Substitutions in a nanobody directed against an S-protein homolog from Maleae

Target, an S-protein homolog from Maleae: MSDAVTVVIENYLWDQSGDSPLKVHCKSKDDDLGVHAVPLADSYEFKFHPNIFRTTLFYCSFEWPGQFHHFDIYDQGRDGGCVLDESVCLWRIQVNGPCRFNGYTGSYDLLYAWKD

Starting nanobody, numbered sequentially along the chain: QVQLQESGGGLVQAGGSLRLSCAASGSSLSKMTLGWYRQAPGKQRELVAVIVRSVTAYADSVKGRFTISRDNAKNTVYLQMDSLRPEDTAVYYCNAEARNPYAEQYWGQGTQVTVSS

Structure prediction before any mutation:
């Protein structure tokens, strides 16, 4: 059994949606995690065990007023040990793309483009 | 404005324990990303532990020996350090990152931890 991975998705959409929350909908091959409404500066998290073939993937949609985007929030090839090999992937959702915490620098400096 | 005050450092023998505390004033820590960093002589400051909401993560060198926690009612973050080794000797710093567009960083003054063999 591989170590569990926790993905944390923080709504960092300052000055974007007014009072409307970020809607996050994540799925994997085997699981549909449902739609989660995440208020500004709040987080949604989920935990799983990556498969032994190192192919675990969670793909998500992210929606706020006037915006609808996709991103693979966990790709085992890209994200295998996100923070200091403790298997916690910390993400901030920003307008220009999701940004992951970098355990080497101690900051959110790994910016990715939306998949759309 | 957030001000951070560390305490709990000192001299301890290898295998011993220390609990570091970091008390905040000026603003609540409850929504912030909180961490402990350390800097040994001649080395760069490195991340030791981070806590974001209910999720914790640790540097590989301290995994299983150190535990980060927080008490939002006391506006304080802790680092429980068990099974200490001489290589854990460093100045330990508390860090808080504000959840705002500027990602403002607040640092404590540091507290010395010295582990003798």
């Amino acid at each position: 059994m591989s170590d569990a991975v926790t993905v944390v998705i923080e709504n960092y959409l300052w000055d974007q949606s007014g009072d409307s929350p970020l809607k996050v909908h994540c799925k994997s091959k085997d699981d549909d995690l449902g739609v989660h409404a995440v208020p500004l500066a709040d987080s949604y998290e989920f935990k799983f065990h990556p498969n032994i073939f190192r192919t675990t993937l969670f793909y998500c949609s992210f929606e706020w007023p006037g915006q609808f985007h996709h991103f693979d929030i966990y790709d085992q090839g890209r994200d295998g040990g996100c923070v200091l090999d403790e298997s916690v992937c910390l993400w901030r959702i920003q307008v220009n793309g999701p940004c992951r915490f970098n355990g080497y620098t101690g900051s959110y400096d790994l910016l990715y483009a939306w998949k759309d | 404005q957030v001000q951070l005050q560390e305490s709990g450092g000192g001299l301890v023998q290898a295998g011993g324990s220390l609990r570091l505390s970091c008390a905040a004033s000026g603003s609540s820590l409850s929504k912030m990303t909180l961490g402990w960093y350390r800097q040994a002589p001649g080395k760069q400051r490195e991340l030791v532990a981070v806590i974001v909401r209910s999720v914790t993560a640790y540097a590989d060198s301290v995994k299983g020996r150190f535990t980060i926690s927080r008490d939002n009612a006391k506006n304080t973050v802790y680092l429980q350090m068990d099974s200490l080794r001489p290589e854990d000797t460093a100045v330990y710093y508390c860090n808080a990152e504000a959840r705002n567009p500027y990602a403002e960083q607040y640092w404590g003054q540091g507290t010395q931890v010295t582990v003798s063999s």

All structures and binding changes described here are computational predictions, not experimental observations.

1. The first design places phenylalanine at binder Val50, which grazes target Val83, and tyrosine at Arg99, which forms a salt bridge with target Glu10. Predicted binding shows no clear change, and the starting sequence remains the incumbent. Phe50 packs against target Phe101 and Tyr99 hydrogen-bonds to Glu10, but contacts lost elsewhere may offset these gains.

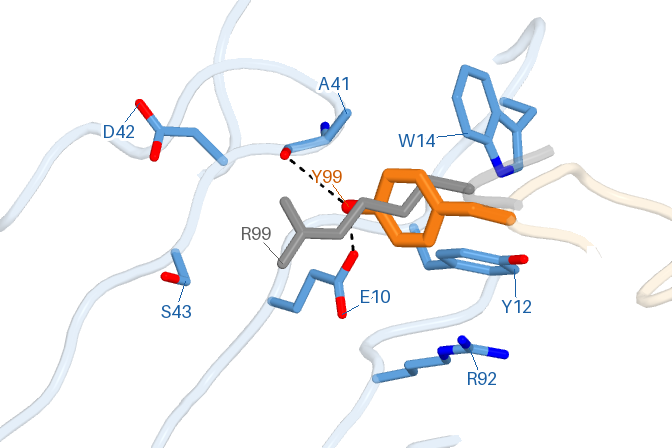
Tyrosine in place of Arg99 near target Glu10, Tyr12 and Ala41, with the old side chain gray, the new one orange and target residues blue. The close-ups each come from a single predicted structure, whose polar contacts are dashed; a bond that most other predictions lack is treated as absent in the text.

2. Isoleucine replaces binder Val52, which rests on target Leu90, and leucine replaces Pro101, which rests on target Trp14. Bearing these substitutions, the binder is predicted to bind less strongly, and both are dropped. No reliable pose emerges, so the contacts offer no explanation.

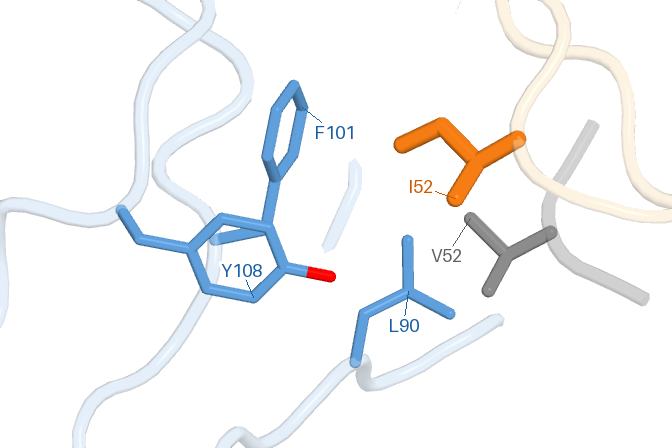
Isoleucine in place of Val52, with target Leu90, Phe101 and Tyr108.

3. Serines replace three CDR2 residues: Arg53, paired with target Asp42; Thr56, at the edge of the interface; and Ala57, against target Val83 and Glu86. The modelled interface is about as good as that of the incumbent, which stays. Ser53 holds no lasting contact, but Ser57 hydrogen-bonds to target Asp85 and Ser87, perhaps in compensation.

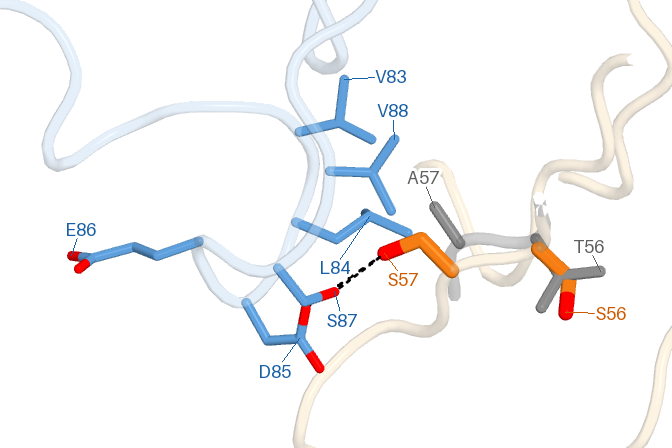
Serines in place of Thr56 and Ala57, beside target Val83 through Val88.

4. This design has isoleucine in place of Val52 (on target Leu90), alanine in place of Val55 (on target Val8 and Val88) and aspartate in place of Ala103 (just touching target Tyr12 and Arg92). The binder is expected to bind less avidly, and the incumbent stands. The pose is again uncertain. Ile52, shared with design 2, is a suspect but has not been tested alone.

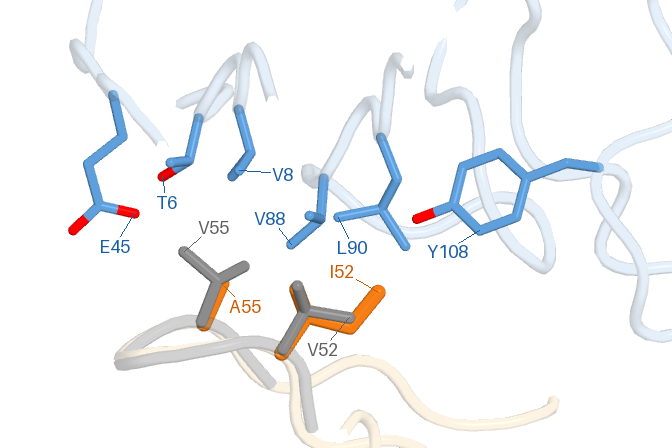
Alanine in place of Val55 and isoleucine in place of Val52, near target Val8, Val88 and Leu90.

5. Aspartate replaces CDR1 Thr33, which brushes target Arg92 and Tyr108, and tyrosine replaces Arg53, the partner of target Asp42. Predicted binding moves sharply upward, and this design becomes the incumbent. Asp33 forms a salt bridge with Arg92, despite the like charge of target Glu10 nearby. Tyr53 lies across target Glu10, Ala41, Asp42 and Ser43, hydrogen-bonding to Glu10 and the Ala41 backbone. Charge pairing and broader packing may both contribute.

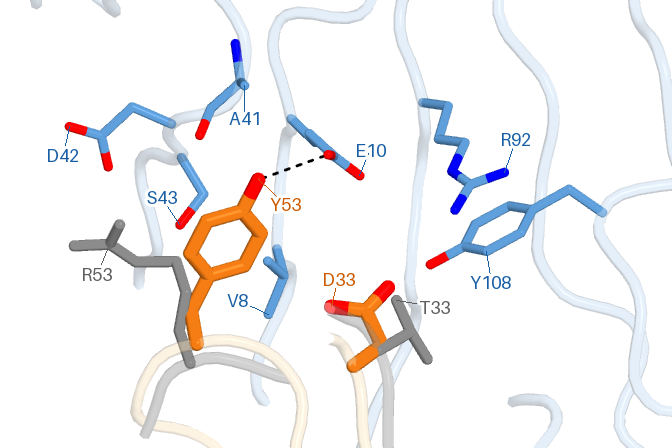
Tyrosine in place of Arg53 and aspartate in place of Thr33, with target Glu10, Asp42 and Arg92.

6. Tyrosine replaces Asp33 (paired with target Arg92), threonine replaces Ser54 (hydrogen-bonded to target Glu45) and valine replaces Ala59 (grazing target Leu84). The binder is predicted to bind far less strongly, and none is kept. Losing the salt bridge could matter, but without a dependable pose the cause is unresolved.

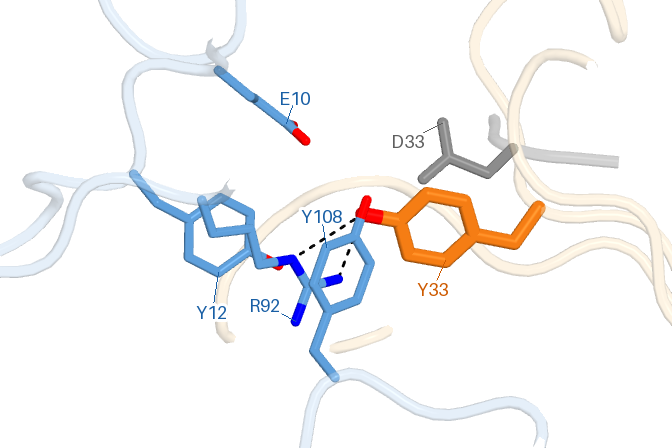
Tyrosine in place of Asp33, near target Glu10, Arg92 and Tyr108.

7. Phenylalanine replaces Val50, now packed on target Leu84, and leucine replaces Arg99, now only skimming the target. The modelled interface is much worse than that of the incumbent, which is retained. Phe50 reaches target Val83, Leu84, Val88 and Leu90, while Leu99 makes only glancing contact. The added hydrophobic packing does not explain the decline.

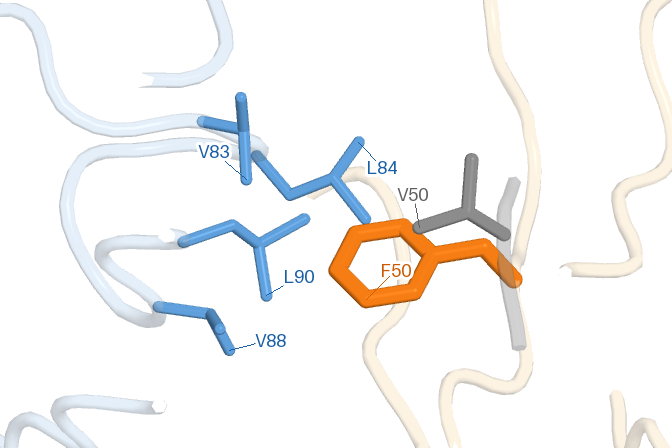
Phenylalanine in place of Val50, among target Val83, Leu84, Val88 and Leu90.

8. The sole substitution is serine in place of Tyr53, whose ring spans target Glu10 and Ala41 through Ser43. The binder is expected to bind far less avidly, so tyrosine stays. Ser53 offers only a hydrogen bond to Ser43, suggesting that broad coverage of this patch matters. Serine's tolerance in design 3 is compatible with this, since it replaced arginine there, alongside other substitutions.

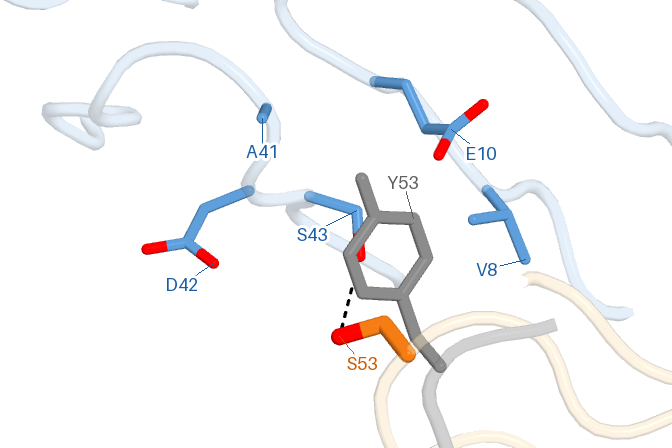
Serine in place of Tyr53, facing target Glu10, Ala41, Asp42 and Ser43.

9. Glutamate replaces Val50, which lies against target Leu84. Predicted binding falls steeply, and valine is retained. No convincing pose is found, although a carboxylate on this hydrophobic surface would plausibly shed water without gaining a partner.

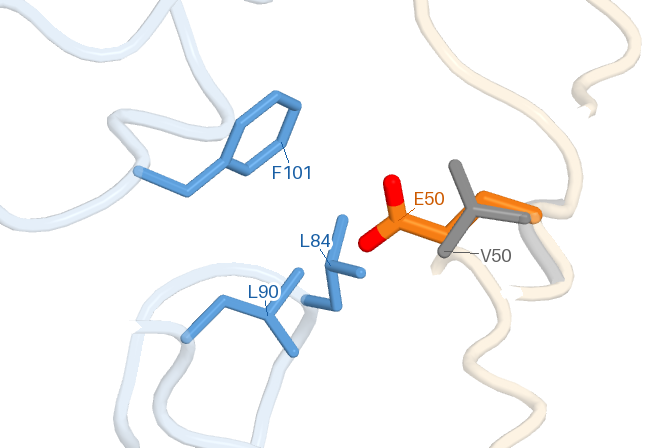
Glutamate in place of Val50, overlaid on the incumbent's pose near target Leu84, Leu90 and Phe101.

10. Valine replaces CDR3 Glu97, which forms a salt bridge with target Arg92. Bearing this substitution, the binder is predicted to bind more strongly and becomes the incumbent. Val97 itself scarcely meets the target, but binder Asp33 gains a hydrogen bond to target Tyr108, and framework Leu47 reaches target Val83. With Asp33 already engaging Arg92, a second acid may have been redundant and costly to bury.

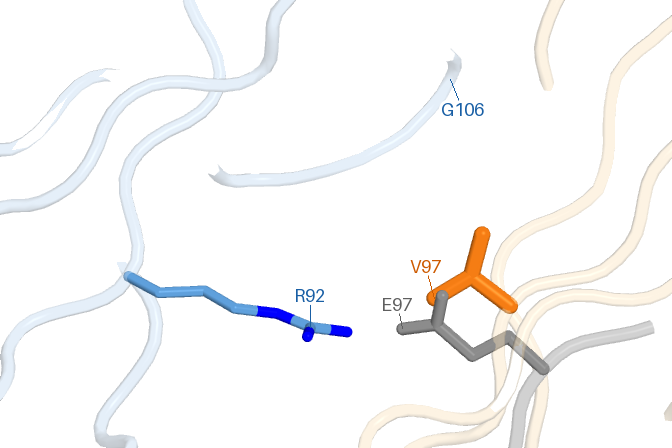
Valine in place of Glu97, beside target Arg92 and Gly106.

11. Tyrosine replaces Ser54 (hydrogen-bonded to target Glu45), threonine replaces Val55 (on target Thr6, Val8 and Glu45) and arginine replaces Gln105 (on target Gly106). The modelled interface is much poorer than the incumbent's, and all three are discarded. Tyr54 finds no stable partner, Thr55 takes over the bond to Glu45, and Arg105 bonds to the backbone of target Thr105. The new polar contacts may not repay the disturbance to CDR2.

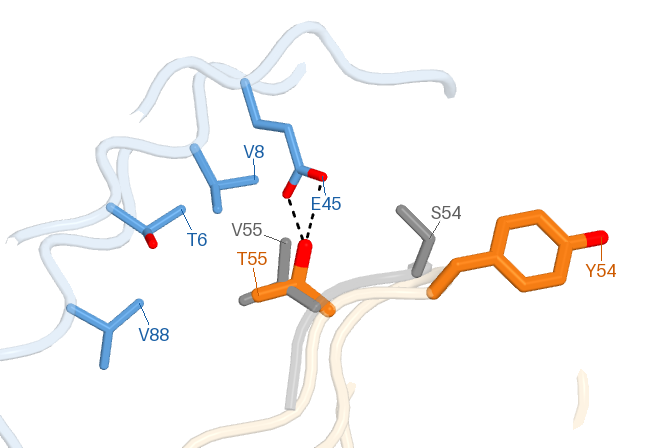
Threonine in place of Val55 and tyrosine in place of Ser54, near target Thr6, Val8 and Glu45.

12. In CDR3, valine replaces Ala98 and lysine replaces Arg99, both in light contact around target Tyr12, while another lysine replaces Pro101, on target Trp14. The binder is expected to bind much less avidly, and the incumbent holds. Lys101 still packs on Trp14, but binder Asp33, Leu47 and Val50 lose their contacts with target Tyr108, Val83 and Leu84, respectively. This suggests a shift in how the binder sits.

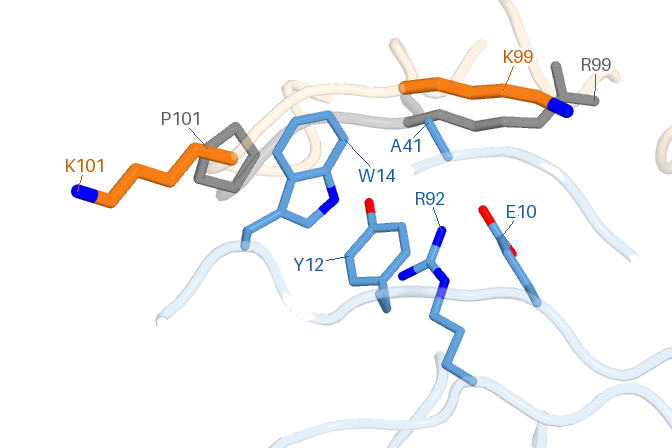
Lysines in place of Arg99 and Pro101, with target Tyr12, Trp14 and Ala41.

13. Arginine returns in place of Tyr53 (across target Glu10 and Ala41 through Ser43), with alanine in place of Val55 (on target Val8) and glutamate in place of Pro101 (on target Trp14). Predicted binding drops sharply, and nothing is carried forward. The pose is too uncertain to interpret, though removal of the ring is a plausible contributor given design 8.

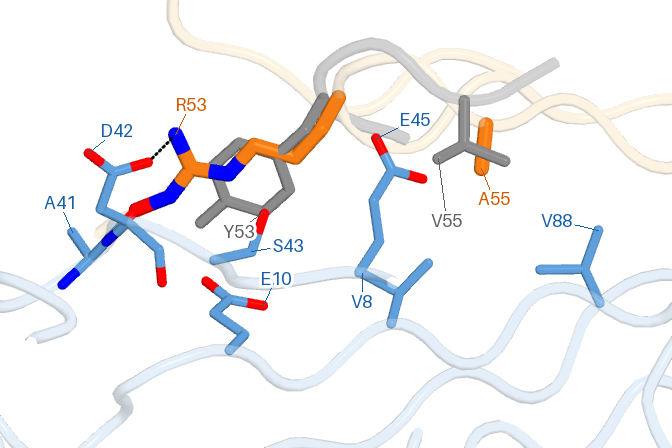
Arginine in place of Tyr53 and alanine in place of Val55, with target Val8, Glu10, Asp42 and Glu45.

14. Proline replaces Val52, on target Leu90, and phenylalanine replaces Tyr53, hydrogen-bonded to target Glu10 and Ala41. The binder is predicted to bind far less strongly, leaving the incumbent in place. Pro52 still meets Leu90, and Phe53 keeps most of the ring's packing but neither hydrogen bond. Proline may distort CDR2, though this design cannot separate that effect from loss of the hydroxyl.

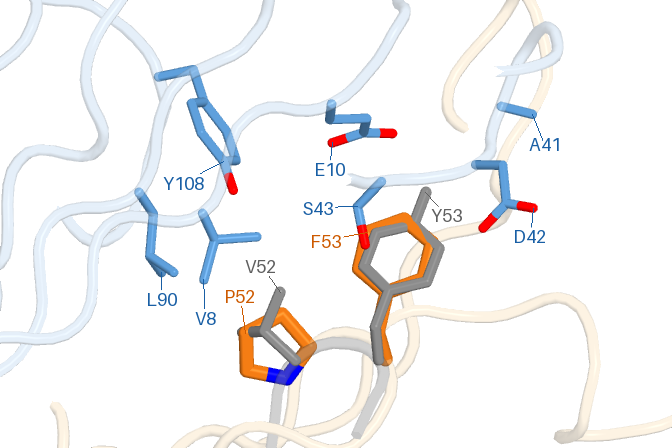
Phenylalanine in place of Tyr53 and proline in place of Val52, near target Glu10, Asp42 and Leu90.

15. Valine alone replaces Ala98, which lightly touches target Tyr12 and Arg92. The modelled interface is far worse than the incumbent's, so alanine stays. Val98 makes no persistent contact, and the three contacts lost in design 12 disappear again. The branched side chain probably acts indirectly, by altering how CDR3 sits, and could account for much of that earlier decline.

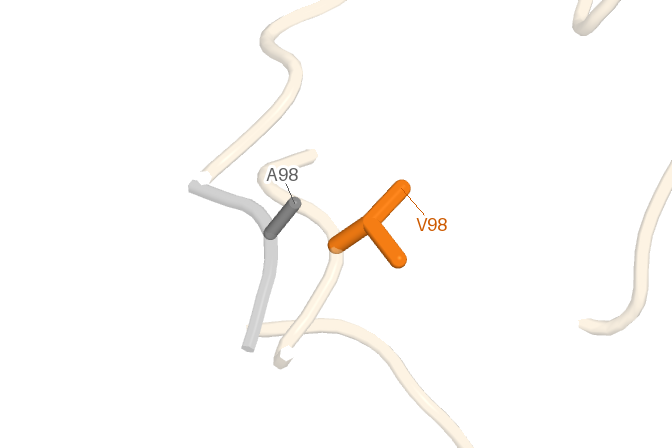
Valine in place of Ala98, with no target residue near enough to be drawn.

16. Phenylalanines replace both Val52 (on target Leu90) and Tyr53 (across target Glu10 and Ala41 through Ser43), and proline replaces Ala103 (grazing target Tyr12 and Arg92). The binder is expected to bind more avidly, and all three enter the incumbent. Phe52 extends from Leu90 to target Phe101 and Tyr108, Phe53 covers the same patch as tyrosine, and Pro103 has no steady partner. Asp33 loses its bonds to target Arg92 and Tyr108. The wider hydrophobic packing may drive the gain, though proline could also help by stiffening CDR3. Since design 14 shares Phe53, Pro52 now looks the likelier liability there.

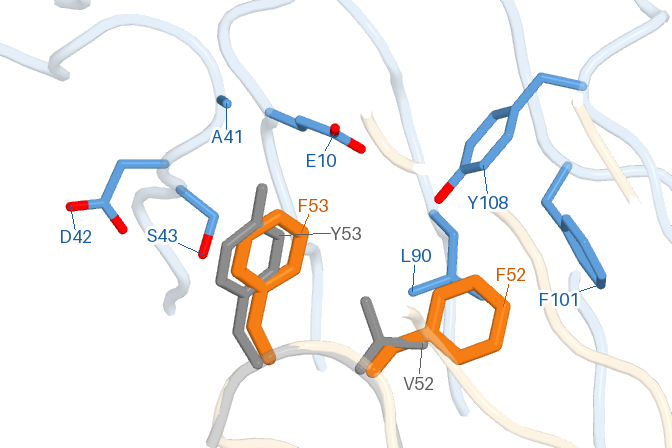
Phenylalanines in place of Tyr53 and Val52, with target Glu10, Asp42, Leu90, Phe101 and Tyr108.

17. Lysine replaces Phe53, which covers target Glu10 and Ala41 through Ser43. Predicted binding declines, and phenylalanine is kept. Lys53 forms a salt bridge with Glu10 and bonds to the Ala41 backbone, but gives up the packing on Asp42 and Ser43. Although acidic, this patch appears to favor a flat ring over a complementary charge.

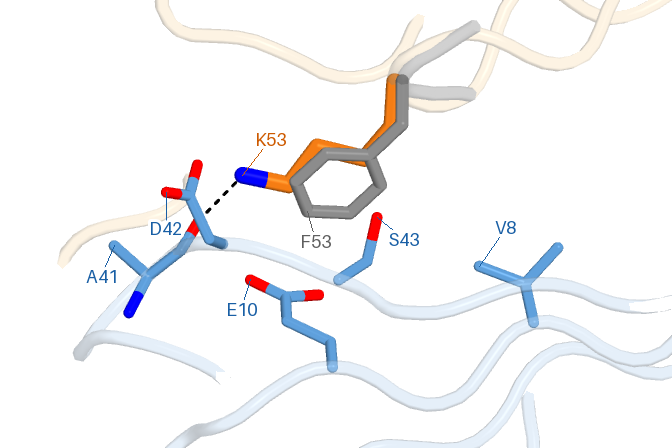
Lysine in place of Phe53, facing target Glu10, Ala41, Asp42 and Ser43.

18. Leucine replaces Phe52, which packs on target Leu90, Phe101 and Tyr108, and serine replaces Ala98, whose backbone bonds to target Arg92. The binder is predicted to bind far less strongly, and neither is adopted. No trustworthy pose results, and either lost aromatic packing or disturbance at position 98 could be responsible.

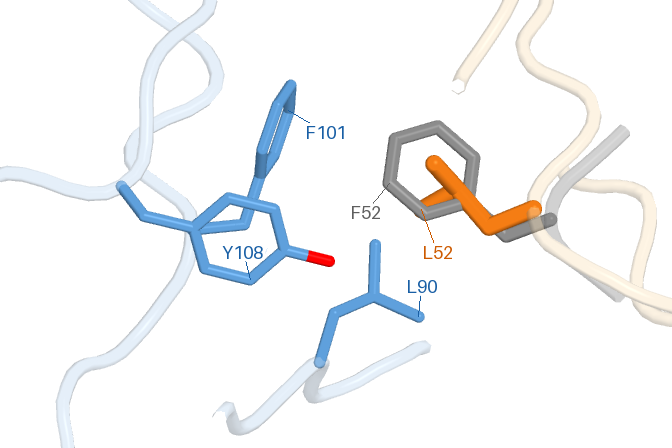
Leucine in place of Phe52, near target Leu90, Phe101 and Tyr108.

The best overall is design 16, which differs from the start by Asp33, Phe52, Phe53, Val97 and Pro103. Its interface is confidently modelled, and its predicted binding is far better than that of the starting nanobody.

Final sequence: QVQLQESGGGLVQAGGSLRLSCAASGSSLSKMDLGWYRQAPGKQRELVAVIFFSVTAYADSVKGRFTISRDNAKNTVYLQMDSLRPEDTAVYYCNAVARNPYPEQYWGQGTQVTVSS

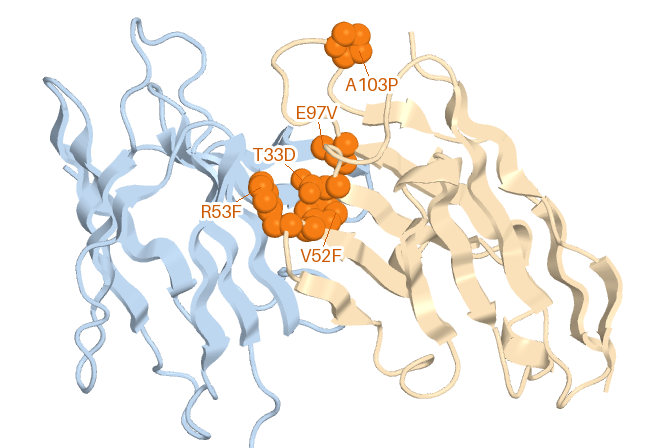
The final complex, with the target pale blue, the binder pale orange and side chains that differ from the start as orange spheres.

For this target, the predictions favor an interface built on CDR2, with an aromatic ring at binder position 53 across target Glu10 and Ala41 through Ser43. They also favor, though only in combination with other substitutions, phenylalanine at 52 against target Leu90, Phe101 and Tyr108. Around this pair, the best design keeps binder Leu47 and Val50 on target Leu84, Ser54 bonded to target Glu45, and Val55 on target Thr6 and Val8.

In CDR3, the predictions favor valine over glutamate at 97 and a small alanine at 98. The backbone of binder residues 98 to 100 bonds to target Arg92, Trp14 and Tyr12, while Pro101 rests on Trp14. Target Arg92 retains an acidic partner, finally binder Glu104, so the value of Asp33 itself remains uncertain.

The clearest things to avoid are glutamate at 50, valine at 98, and serine or lysine in place of the ring at 53. Isoleucine, leucine and proline at 52 also accompany weaker predicted binding, although none was tested alone.